The target is a DUF5331 domain-containing protein from Cyanophyceae, and the sequence shown may be only one domain of it. The binder is a nanobody, and both chains are numbered sequentially from the first residue shown.

Target sequence: MGEYLLHQLTFFKMQFEQELEKLKNDLKEKWIDHCQRNKDWICQYMSDKNLWISTGEDVEQSLVENNPDEVFSKWDPSRPDSNFVIGVISSFDTEVQALLRFAMGLSKNPNIIIYSLGLHFDPFLEIARRELNGQQQATLLPATSELDDIREQIKLQNGEIT

Starting binder sequence: QVQLVESGGGLVQAGGSLRLSCAASGSTGTFVSMGWYRQAPGKQRELVATITSGGSTTYADSVKGRFTISRDNAKNTVYLQMNSLKPEDTAVYYCRHLEIRLRLLNGYWGQGTQVTVSS

Predicted complex (target, then binder):
Amino acid sequence: MGEYLLHQLTFFKMQFEQELEKLKNDLKEKWIDHCQRNKDWICQYMSDKNLWISTGEDVEQSLVENNPDEVFSKWDPSRPDSNFVIGVISSFDTEVQALLRFAMGLSKNPNIIIYSLGLHFDPFLEIARRELNGQQQATLLPATSELDDIREQIKLQNGEIT
Amino acid sequence: QVQLVESGGGLVQAGGSLRLSCAASGSTGTFVSMGWYRQAPGKQRELVATITSGGSTTYADSVKGRFTISRDNAKNTVYLQMNSLKPEDTAVYYCRHLEIRLRLLNGYWGQGTQVTVSS
């Protein structure tokens, strides 16, 4: 008897968690898409008003190694101010509005609301990852002496010497 | 902002070679990646080759071993050496330049250069 009720409660908990994760993933994709479509003015506004929030994320070693000019090694992953994010996502659709009301029922702190929604990440770093990851689908050639030899042969064939 | 000047396209017989160039000017950000894409009539634009600021390269499987991407850092210019050309390489080739400025990855496209490979 007690074991049957525990199995039923476990099943309902799993279903709720699966639906919550689906809604949070859908929201994440909508937020990333919004940021991509609006990146110029959002980034300018956050910078002009000093409204960036550091996320504490790590930048992947592959991004740092592929770009040794320190742009990624010095990148401080940051996101827009929590009240800005709440204001924007509140307009997306009724599923997002319901999720937002649920999170706001648990906390009145905007930072905690954004964290609980799964939006405490740098959306512009994620957009860059997706763009650069699409390029990485092509097979890489090693940057070896053989490749350097090929580059020199091409330069000699075309008469171009640096 | 960033202007891309493409050159080197044209008509060539199968088995021949062409060298594409793309010079970037007006850059105000930190260089991340440059590359070549191509689009044949009625097809989607596809990646051909990329080179990162660290010198790492990528190639589409269809061009591997025949095409070589390189970059002249002093001239901010990327090259695509295309050898053993086939009729299926016929397309408009587009240069793409990626840089980071003010926390944004900014991408710029060239206007494209036609490559036509006759059998």
């Amino acid at each position: 008897m007690g074991e049957y009720l525990l199995h039923q409660l476990t099943f309902f908990k799993m279903q709720f968690e699966q639906e919550l994760e689906k809604l949070k993933n859908d929201l994440k994709e909508k937020w990333i898409d919004h940021c991509q479509r609006n990146k110029d003015w959002i980034c300018q506004y956050m910078s002009d008003k000093n409204l960036w929030i550091s996320t504490g994320e790590d930048v992947e070693q592959s991004l740092v190694e592929n770009n040794p000019d320190e742009v990624f090694s010095k990148w401080d992953p940051s996101r827009p101010d929590s009240n800005f994010v709440i204001g924007v996502i509140s307009s997306f659709d009724t599923e997002v509005q319901a999720l937002l009301r649920f999170a706001m029922g648990l906390s009145k702190n905007p930072n905690i609301i954004i964290y609980s929604l799964g939006l405490h990440f740098d959306p512009f770093l994620e957009i860059a990852r997706r763009e650069l990851n699409g390029q990485q689908q092509a097979t890489l050639l090693p940057a070896t002496s053989e490749l350097d030899d090929i580059r020199e042969q091409i330069k000699l064939q075309n008469g171009e010497i640096t | 902002q960033v202007q891309l000047v493409e050159s080197g396209g044209g008509l060539v017989q199968a088995g021949g070679s062409l060298r594409l160039s793309c010079a970037a000017s007006g850059s105000t950000g930190t260089f991340v990646s440059m590359g070549w894409y191509r689009q044949a009539p009625g097809k989607q634009r596809e990646l051909v080759a990329t080179i990162t600021s660290g010198g790492s390269t990528t190639y589409a499987d269809s061009v591997k071993g025949r095409f070589t991407i390189s970059r002249d850092n002093a001239k901010n210019t990327v090259y695509l050496q295309m050898n053993s050309l086939k009729p299926e390489d016929t397309a408009v080739y587009y240069c793409r330049h990626l840089e980071i400025r003010l926390r944004l990855l900014n991408g710029y496209w060239g206007q494209g250069t036609q490559v036509t490979v006759s059998s």

Every structure and every outcome below was computed, so a change in binding here is a prediction and not a measurement.

## Round 1: Thr30→Glu/Leu104→Trp

The starting design served as the first reference, the name used throughout for the best design so far. Two substitutions were made together. Thr30, in CDR1 of the binder, rested against the target's Val71. Leu104, in CDR3, lay against the target's Lys39, Asp40 and Cys43.

The pair was predicted to destabilize the complex, and the starting design remained the reference. The model gave no reliable placement for either new side chain, so there were no new contacts to interpret. One plausible reason is size: tryptophan is much bulkier than leucine and may not have fitted the same space. The two effects were not separated.

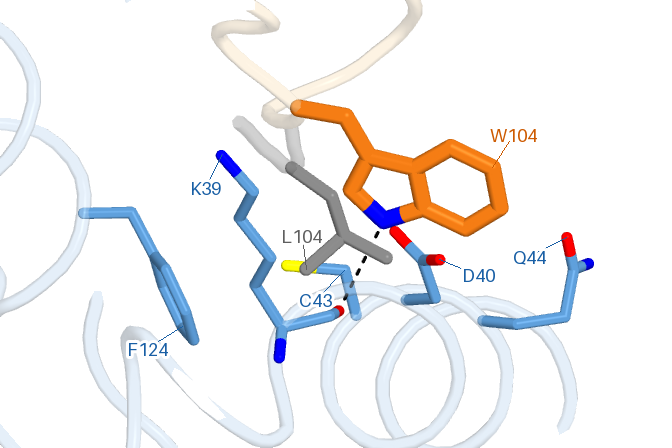
Close-up of Leu104→Trp near the target's Lys39, Asp40 and Cys43, with the old side chain in gray, the new one in orange and the target's residues in blue. Only one of the repeated predictions is pictured each time, with dashes for its possible hydrogen bonds; the text follows the consensus of the predictions, so the two can differ.

## Round 2: Phe31→Met

Phe31, in the binder's CDR1, sat at the edge of the interface, making only marginal contact with the target's Asn67 and Asp69. The substitution exchanged an aromatic ring for a flexible, unbranched hydrophobic chain.

It was predicted to stabilize the complex, by a clear margin, and Met31 was carried forward in the new reference. Met31 itself touched the target no more than Phe31 had. The binder shifted slightly, however, and contacts changed elsewhere: Val32 now lay against Asn67 instead of Leu132, Ser53 gained a hydrogen bond to Asp69, and Asn106 gained one to Lys39. The benefit may therefore have been indirect, through a small resettling of the binder.

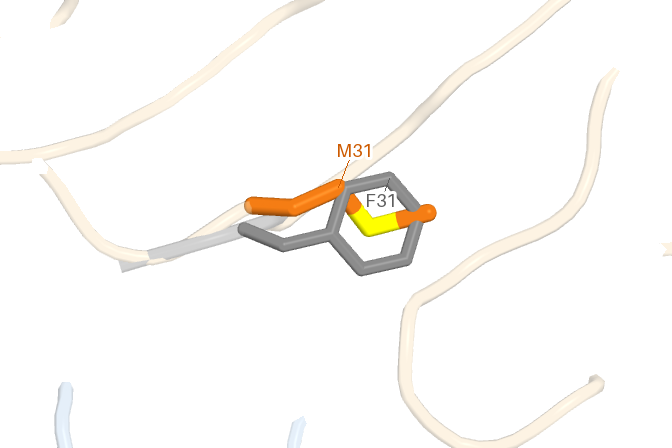
Close-up of Phe31→Met, with the old binder laid onto the new pose and no target residue close enough to be drawn.

## Round 3: Leu105→Tyr

Leu105, in CDR3, did two jobs. Its backbone made a hydrogen bond to the target's Lys39, and its side chain packed against Ala128 and Glu131. Tyrosine would keep a backbone but bring a larger, aromatic side chain with a hydroxyl group.

The substitution was predicted to destabilize the complex strongly, and the reference kept Leu105. No dependable position emerged for Tyr105, so its contacts could not be read. The likely problem was bulk, since the ring needs more room than leucine did beside Ala128 and Glu131.

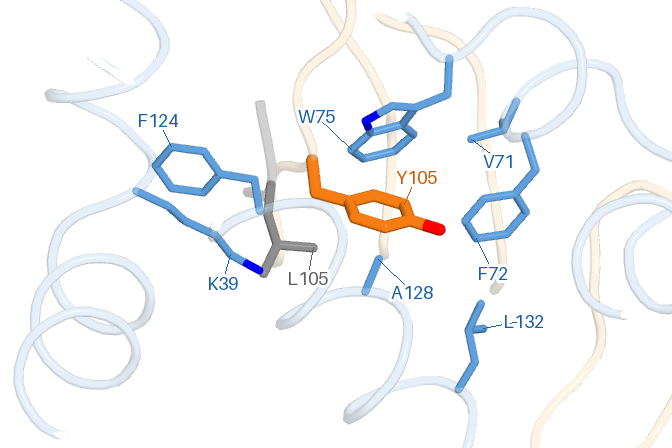
Close-up of Leu105→Tyr, with the target's Lys39, Phe124, Ala128 and Leu132 among the residues drawn.

## Round 4: Met31→Phe/Val32→Tyr

This round returned position 31 to its original phenylalanine and changed its neighbor in CDR1 as well. Met31 made only slight contact with the target's Asn67 and Asp69. Val32 packed on Asn67, and its backbone made a hydrogen bond to the same residue.

Together the substitutions were predicted to destabilize the complex by a large margin, so Met31 and Val32 both stayed. Neither new side chain was placed with confidence. Restoring Phe31 would be expected to cost something after Round 2, but this drop looked larger, which hints that Tyr32 was also unwelcome, perhaps because it is much bigger than valine.

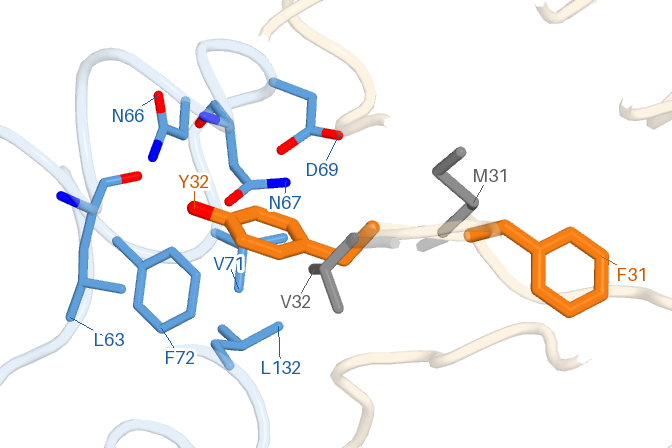
Close-up of Val32→Tyr and Met31→Phe, with the variant laid onto the earlier design's pose and the target's Asn67, Asp69 and Leu132 among the residues drawn.

## Round 5: Leu102→Gln/Leu104→Ile

Both substitutions fell in CDR3. Leu102 had no lasting contact with the target. Leu104 packed against the target's Lys39, Asp40 and Cys43, and isoleucine would keep that position hydrophobic while changing its shape.

The pair was predicted to stabilize the complex strongly, and Gln102 and Ile104 both entered the reference. Gln102 still had no steady contact, while Ile104 kept Lys39 and Cys43 but no longer packed on Asp40. The contacts do not explain so large a gain. A polar side chain may simply suit position 102 better, where leucine had no hydrophobic partner on the target, but the two substitutions were never tested apart.

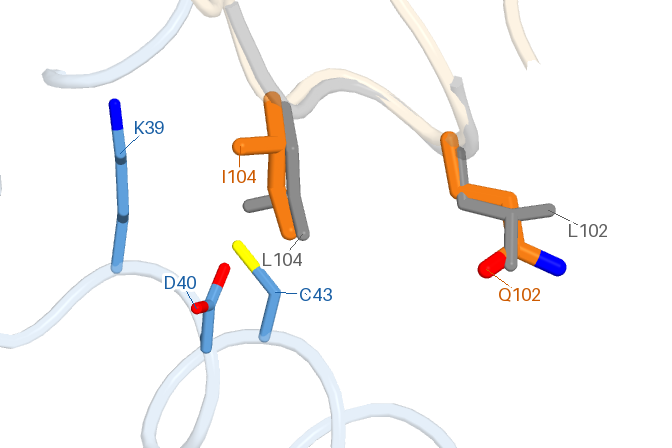
Close-up of Leu104→Ile and Leu102→Gln near the target's Lys39, Asp40 and Cys43.

## Round 6: Leu98→Arg/Leu105→Phe

Leu98, in CDR3, packed against the target's Glu131. Leu105 also touched Glu131, along with Ala128, and held Lys39 through its backbone. Arginine would place a positive charge near an acidic residue, and phenylalanine would enlarge a hydrophobic side chain.

The combination was predicted to destabilize the complex strongly, and the reference was unchanged. Neither residue received a trustworthy position. Phe105 lacks tyrosine's hydroxyl, so its size is the plainer suspect, although the effect of Arg98 could not be told apart from it.

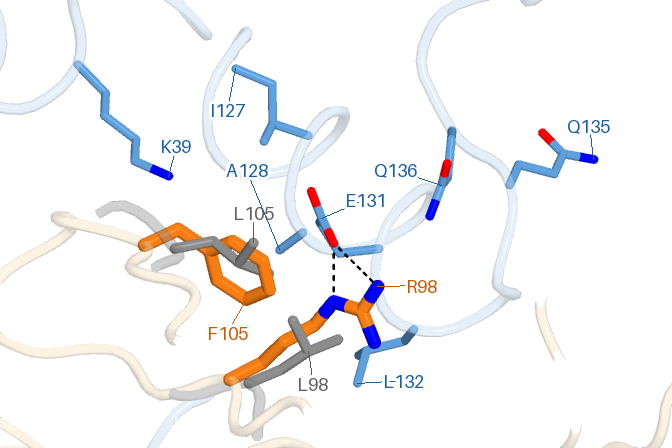
Close-up of Leu105→Phe and Leu98→Arg, with the target's Lys39, Ala128, Glu131 and Leu132 among the residues drawn.

## Round 7: Leu98→Ile/Ile100→Lys

Leu98 was again in contact with the target's Glu131. Ile100, also in CDR3, nestled against three hydrophobic target residues: Val71, Phe72 and Trp75. One substitution kept a hydrophobic side chain, and the other introduced a positive charge.

The outcome was a large predicted destabilization of the complex, and both original residues were retained. The model was unsure where either new side chain belonged. Lys100 offers the simpler explanation, since a charged group is poorly matched to that hydrophobic patch, but Ile98 was not cleared of blame.

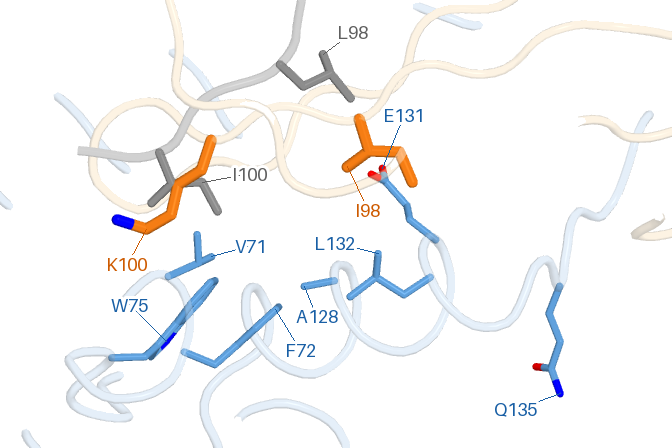
Close-up of Ile100→Lys and Leu98→Ile, with the target's Val71, Phe72, Trp75 and Glu131 among the residues drawn.

## Round 8: Arg103→Tyr

Arg103 was among the busiest residues in CDR3. It packed on the target's Cys43, Trp52, Trp75 and Phe124, formed a salt bridge with Asp122, and used its side chain to hydrogen-bond to the backbone of Asp76. Tyrosine could still stack or pack, but it carries no positive charge.

The substitution was predicted to destabilize the complex strongly, and Arg103 stayed. Tyr103 kept only the packing on Trp75, and the binder shifted. Losing the charge that paired with Asp122 probably accounts for much of the damage.

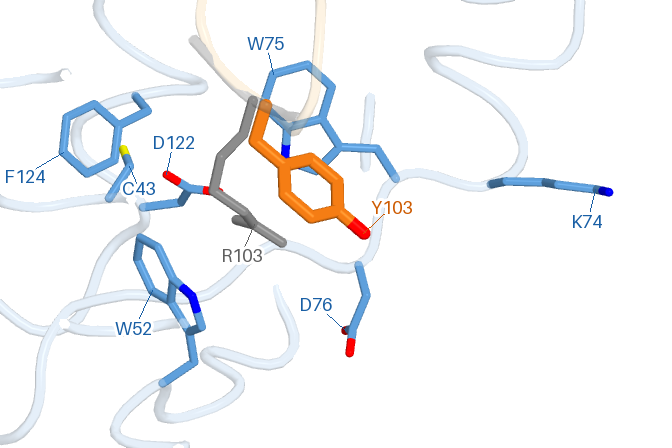
Close-up of Arg103→Tyr, with the target's Trp52, Trp75, Asp76, Asp122 and Phe124 among the residues drawn.

## Round 9: Thr30→Leu/Gly54→Lys

Thr30 now touched the target's Asp69 and Val71. Gly54, in CDR2, has no side chain, and its backbone made a hydrogen bond with the backbone of Asn66. Lysine there would add a long, positively charged chain.

The pair was predicted to destabilize the complex by a wide margin, and neither substitution was kept. Yet local contacts increased: Lys54 formed a salt bridge with Asp69, packed on Glu65, Asn66 and Asn67, and hydrogen-bonded to the backbones of Glu65 and Asn67. Leu30 packed on Glu70 and Val71, and Ser53 on Pro68.

The binder had moved, however. Ser33 lost its hydrogen bond to the target's Gln135, Thr50 its packing on that residue, and Ser53 its hydrogen bond to Asn67. Fitting in the bulky lysine may have cost more than its new contacts returned.

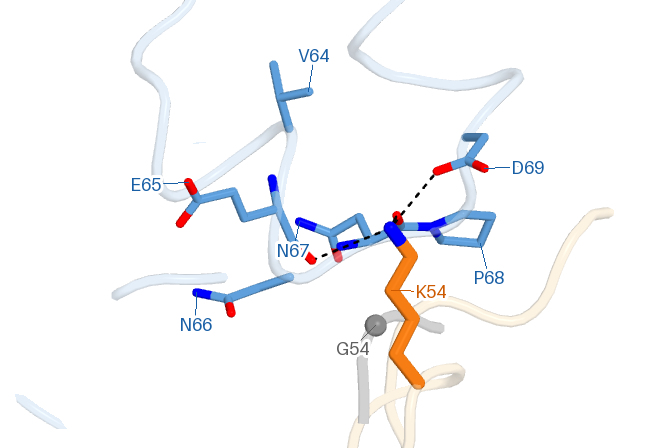
Close-up of Gly54→Lys, with the target's Glu65, Asn66, Asn67 and Asp69 among the residues drawn.

## Round 10: Thr30→Ile

Here Thr30 was changed alone. It packed on the target's Asp69 and Val71, and isoleucine would replace its hydroxyl with more hydrocarbon.

The complex was predicted to be neither stabilized nor destabilized to any meaningful degree, so Thr30 remained in the reference. Ile30 touched the same two target residues, despite a shift in the pose. With those contacts preserved, the exchange of a small polar group for a hydrophobic one seems to have balanced out.

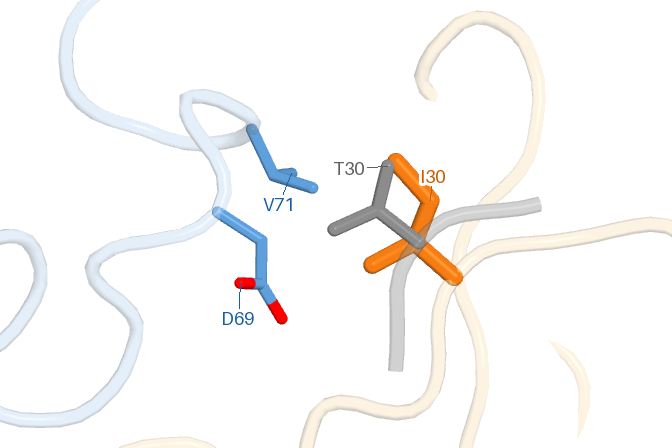
Close-up of Thr30→Ile beside the target's Asp69 and Val71.

## Round 11: Ile104→Asn/Leu105→Arg

These neighbors in CDR3 were both hydrophobic. Ile104 packed on the target's Lys39 and Cys43. Leu105 packed on Ala128 and Glu131, with its backbone bonded to Lys39. The substitutions made one position polar and the other positively charged.

They were predicted to destabilize the complex strongly, and the reference kept Ile104 and Leu105. The binder was modelled in a different pose altogether. Arg105 formed a salt bridge with the target's Glu152 and packed on Leu156, while Asn104 only grazed the target's Gln44, Gln153 and Leu156. Removing two adjacent hydrophobic side chains may have undone the original fit, and the new salt bridge did not make up for it.

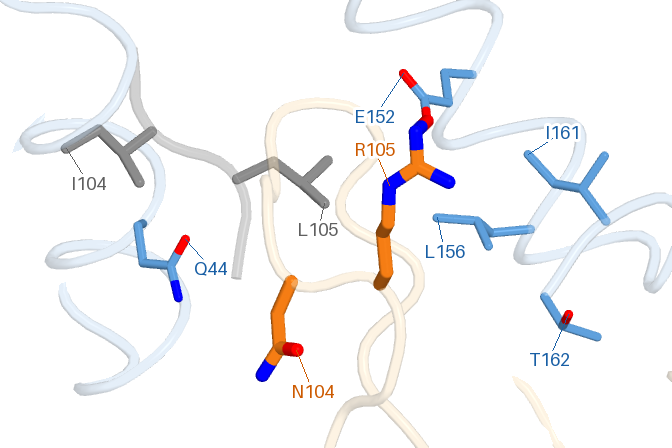
Close-up of Leu105→Arg and Ile104→Asn, with the old binder laid onto the new pose and the target's Gln44, Glu152 and Leu156 among the residues drawn.

## Round 12: Gly54→Ser/Leu105→Asn

Gly54 in CDR2 still shared its backbone hydrogen bond with the target's Asn66. Leu105 in CDR3 kept its packing on Ala128 and Glu131 and its backbone bond to Lys39. Serine would add a small side chain, and asparagine would swap a hydrophobic one for a polar one.

The predicted effect was again strongly destabilizing, and both substitutions were dropped. Neither could be located reliably in the model. Asn105 cannot supply leucine's hydrophobic packing, which is a reasonable suspicion but not proof, because Ser54 changed at the same time.

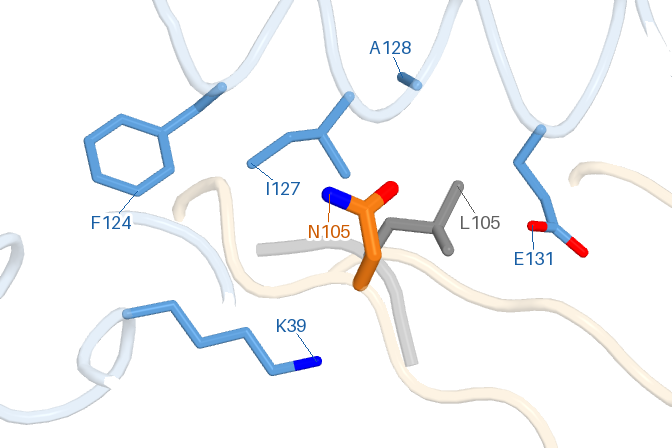
Close-up of Leu105→Asn, with the variant laid onto the earlier design's pose and the target's Lys39, Ala128 and Glu131 among the residues drawn.

## Round 13: Ile104→Lys

Ile104 was tested by itself this time. It packed against the target's Lys39 and Cys43, and lysine would put a positive charge at the same spot.

The substitution was predicted to destabilize the complex strongly, leaving Ile104 in place. Lys104 had no well-defined position in the model. Like charges repel, so a lysine facing the target's Lys39 is a likely source of trouble.

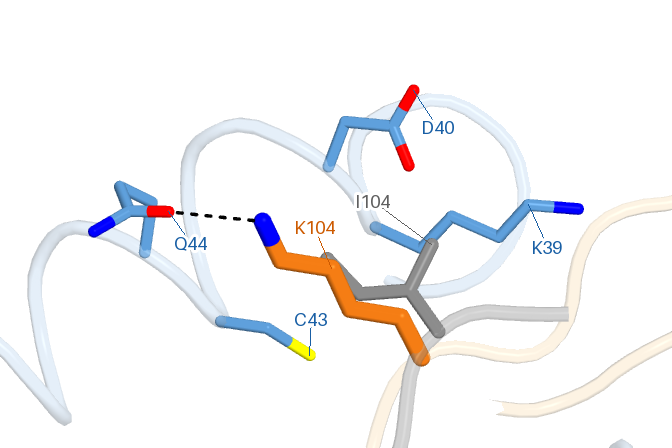
Close-up of Ile104→Lys, with the target's Lys39, Asp40 and Cys43 among the residues drawn.

## Round 14: Arg103→Phe

Arg103 still combined its packing on the target's Cys43, Trp52, Trp75 and Phe124 with the salt bridge to Asp122 and the side-chain hydrogen bond to the backbone of Asp76. Phenylalanine would be purely hydrophobic.

It was predicted to destabilize the complex by a large margin, and Arg103 was retained. Phe103 packed on Trp75 alone, and the pose shifted. As with tyrosine, an aromatic ring could not replace the positive charge opposite Asp122.

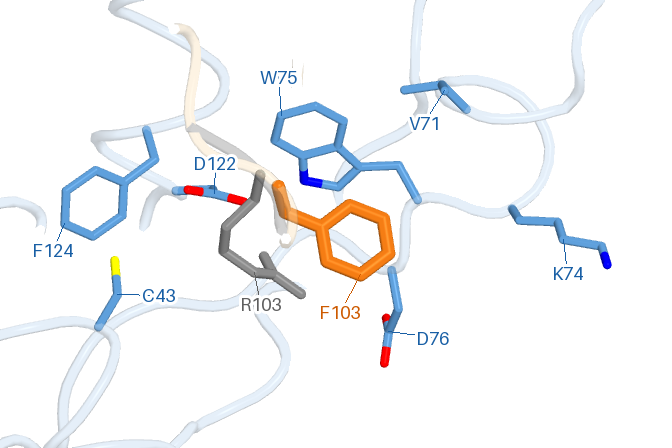
Close-up of Arg103→Phe, with the target's Trp75, Asp76, Asp122 and Phe124 among the residues drawn.

## Round 15: Leu98→Val

Leu98 packed on the target's Glu131. Valine is also hydrophobic but slightly smaller, and this was the only substitution in the round.

It was predicted to stabilize the complex, a clear though not large gain, and Val98 joined the reference. Val98 packed on the same Glu131, so the listed contacts do not explain the improvement. A slightly better fit for the smaller side chain is possible.

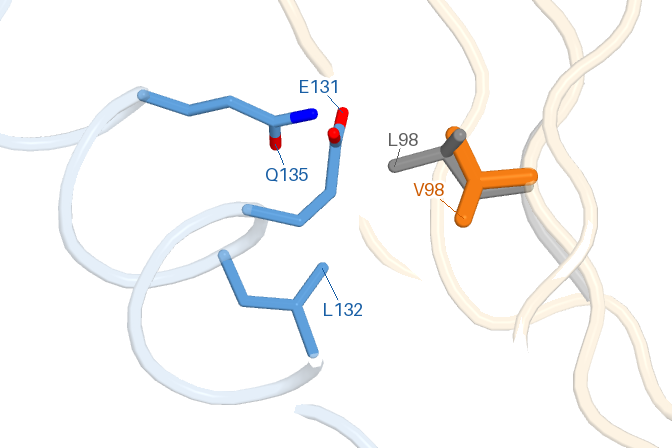
Close-up of Leu98→Val near the target's Glu131, Leu132 and Gln135.

## Round 16: Thr30→Ile/Val32→Tyr

Both substitutions were in CDR1. Thr30 packed on the target's Asp69 and Val71, and Val32 on Asn67 and Leu132.

Together they were predicted to destabilize the complex strongly, and the reference did not change. No firm placement was obtained for either residue. Ile30 alone had made little difference in Round 10, so suspicion falls on Tyr32, whose greater bulk may not fit where valine did.

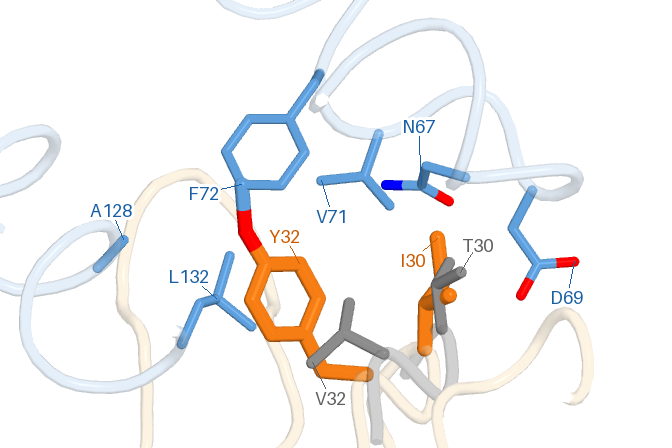
Close-up of Val32→Tyr and Thr30→Ile, with the target's Asn67, Asp69, Val71 and Leu132 among the residues drawn.

## The final design

The best design overall was the reference set in Round 15. It carries Phe31→Met, Leu98→Val, Leu102→Gln and Leu104→Ile, and its complex is predicted to be far more stable than that of the starting design.

Final binder sequence: QVQLVESGGGLVQAGGSLRLSCAASGSTGTMVSMGWYRQAPGKQRELVATITSGGSTTYADSVKGRFTISRDNAKNTVYLQMNSLKPEDTAVYYCRHVEIRQRILNGYWGQGTQVTVSS

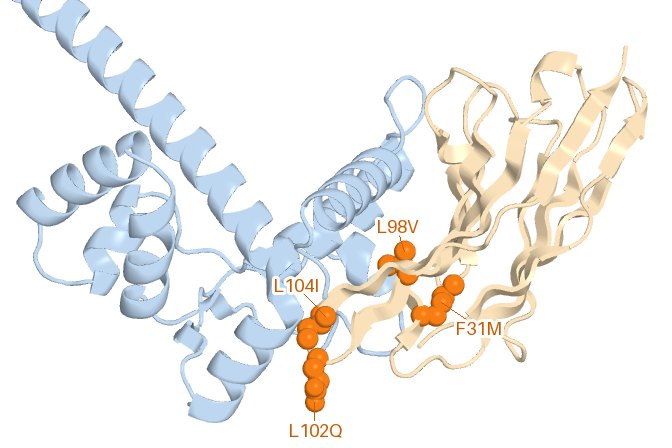
The whole final complex, with the target in pale blue, the binder in pale orange and the side chains that differ from the start shown as orange spheres.

## What this target wants from a binder

The predictions favor a CDR3 that joins one well-placed charge to compact hydrophobic side chains. Position 103 wants arginine, which reaches the target's Asp122, Asp76 and surrounding aromatic residues; tyrosine and phenylalanine each failed there alone. Position 105 favors leucine against Ala128 and Glu131. Tyrosine was strongly unfavorable by itself, and phenylalanine, arginine and asparagine did badly in combinations.

Position 104, beside Lys39 and Cys43, suits a medium-sized hydrophobic residue. Isoleucine arrived with Gln102, so their shared gain cannot be divided, but lysine alone was clearly disfavored. Position 98 prefers valine to leucine. Position 100 probably needs a hydrophobic residue against Val71, Phe72 and Trp75, though lysine was tested there only alongside another change.

In CDR1, methionine is favored at 31, and valine looks safer than tyrosine at 32, while position 30 tolerates threonine or isoleucine. In CDR2, glycine at 54 appears best left alone, although both alternatives came with a second substitution. Arg96, which forms a salt bridge with Glu131, and Thr52, which bonds to Asn66, also support the modelled interface but were never varied.

The main things to avoid are bulky replacements in the tight hydrophobic positions, positive charge near Lys39, and the loss of Arg103. New contacts alone are a poor guide: Lys54 gained several, and its complex was still predicted to be much less stable.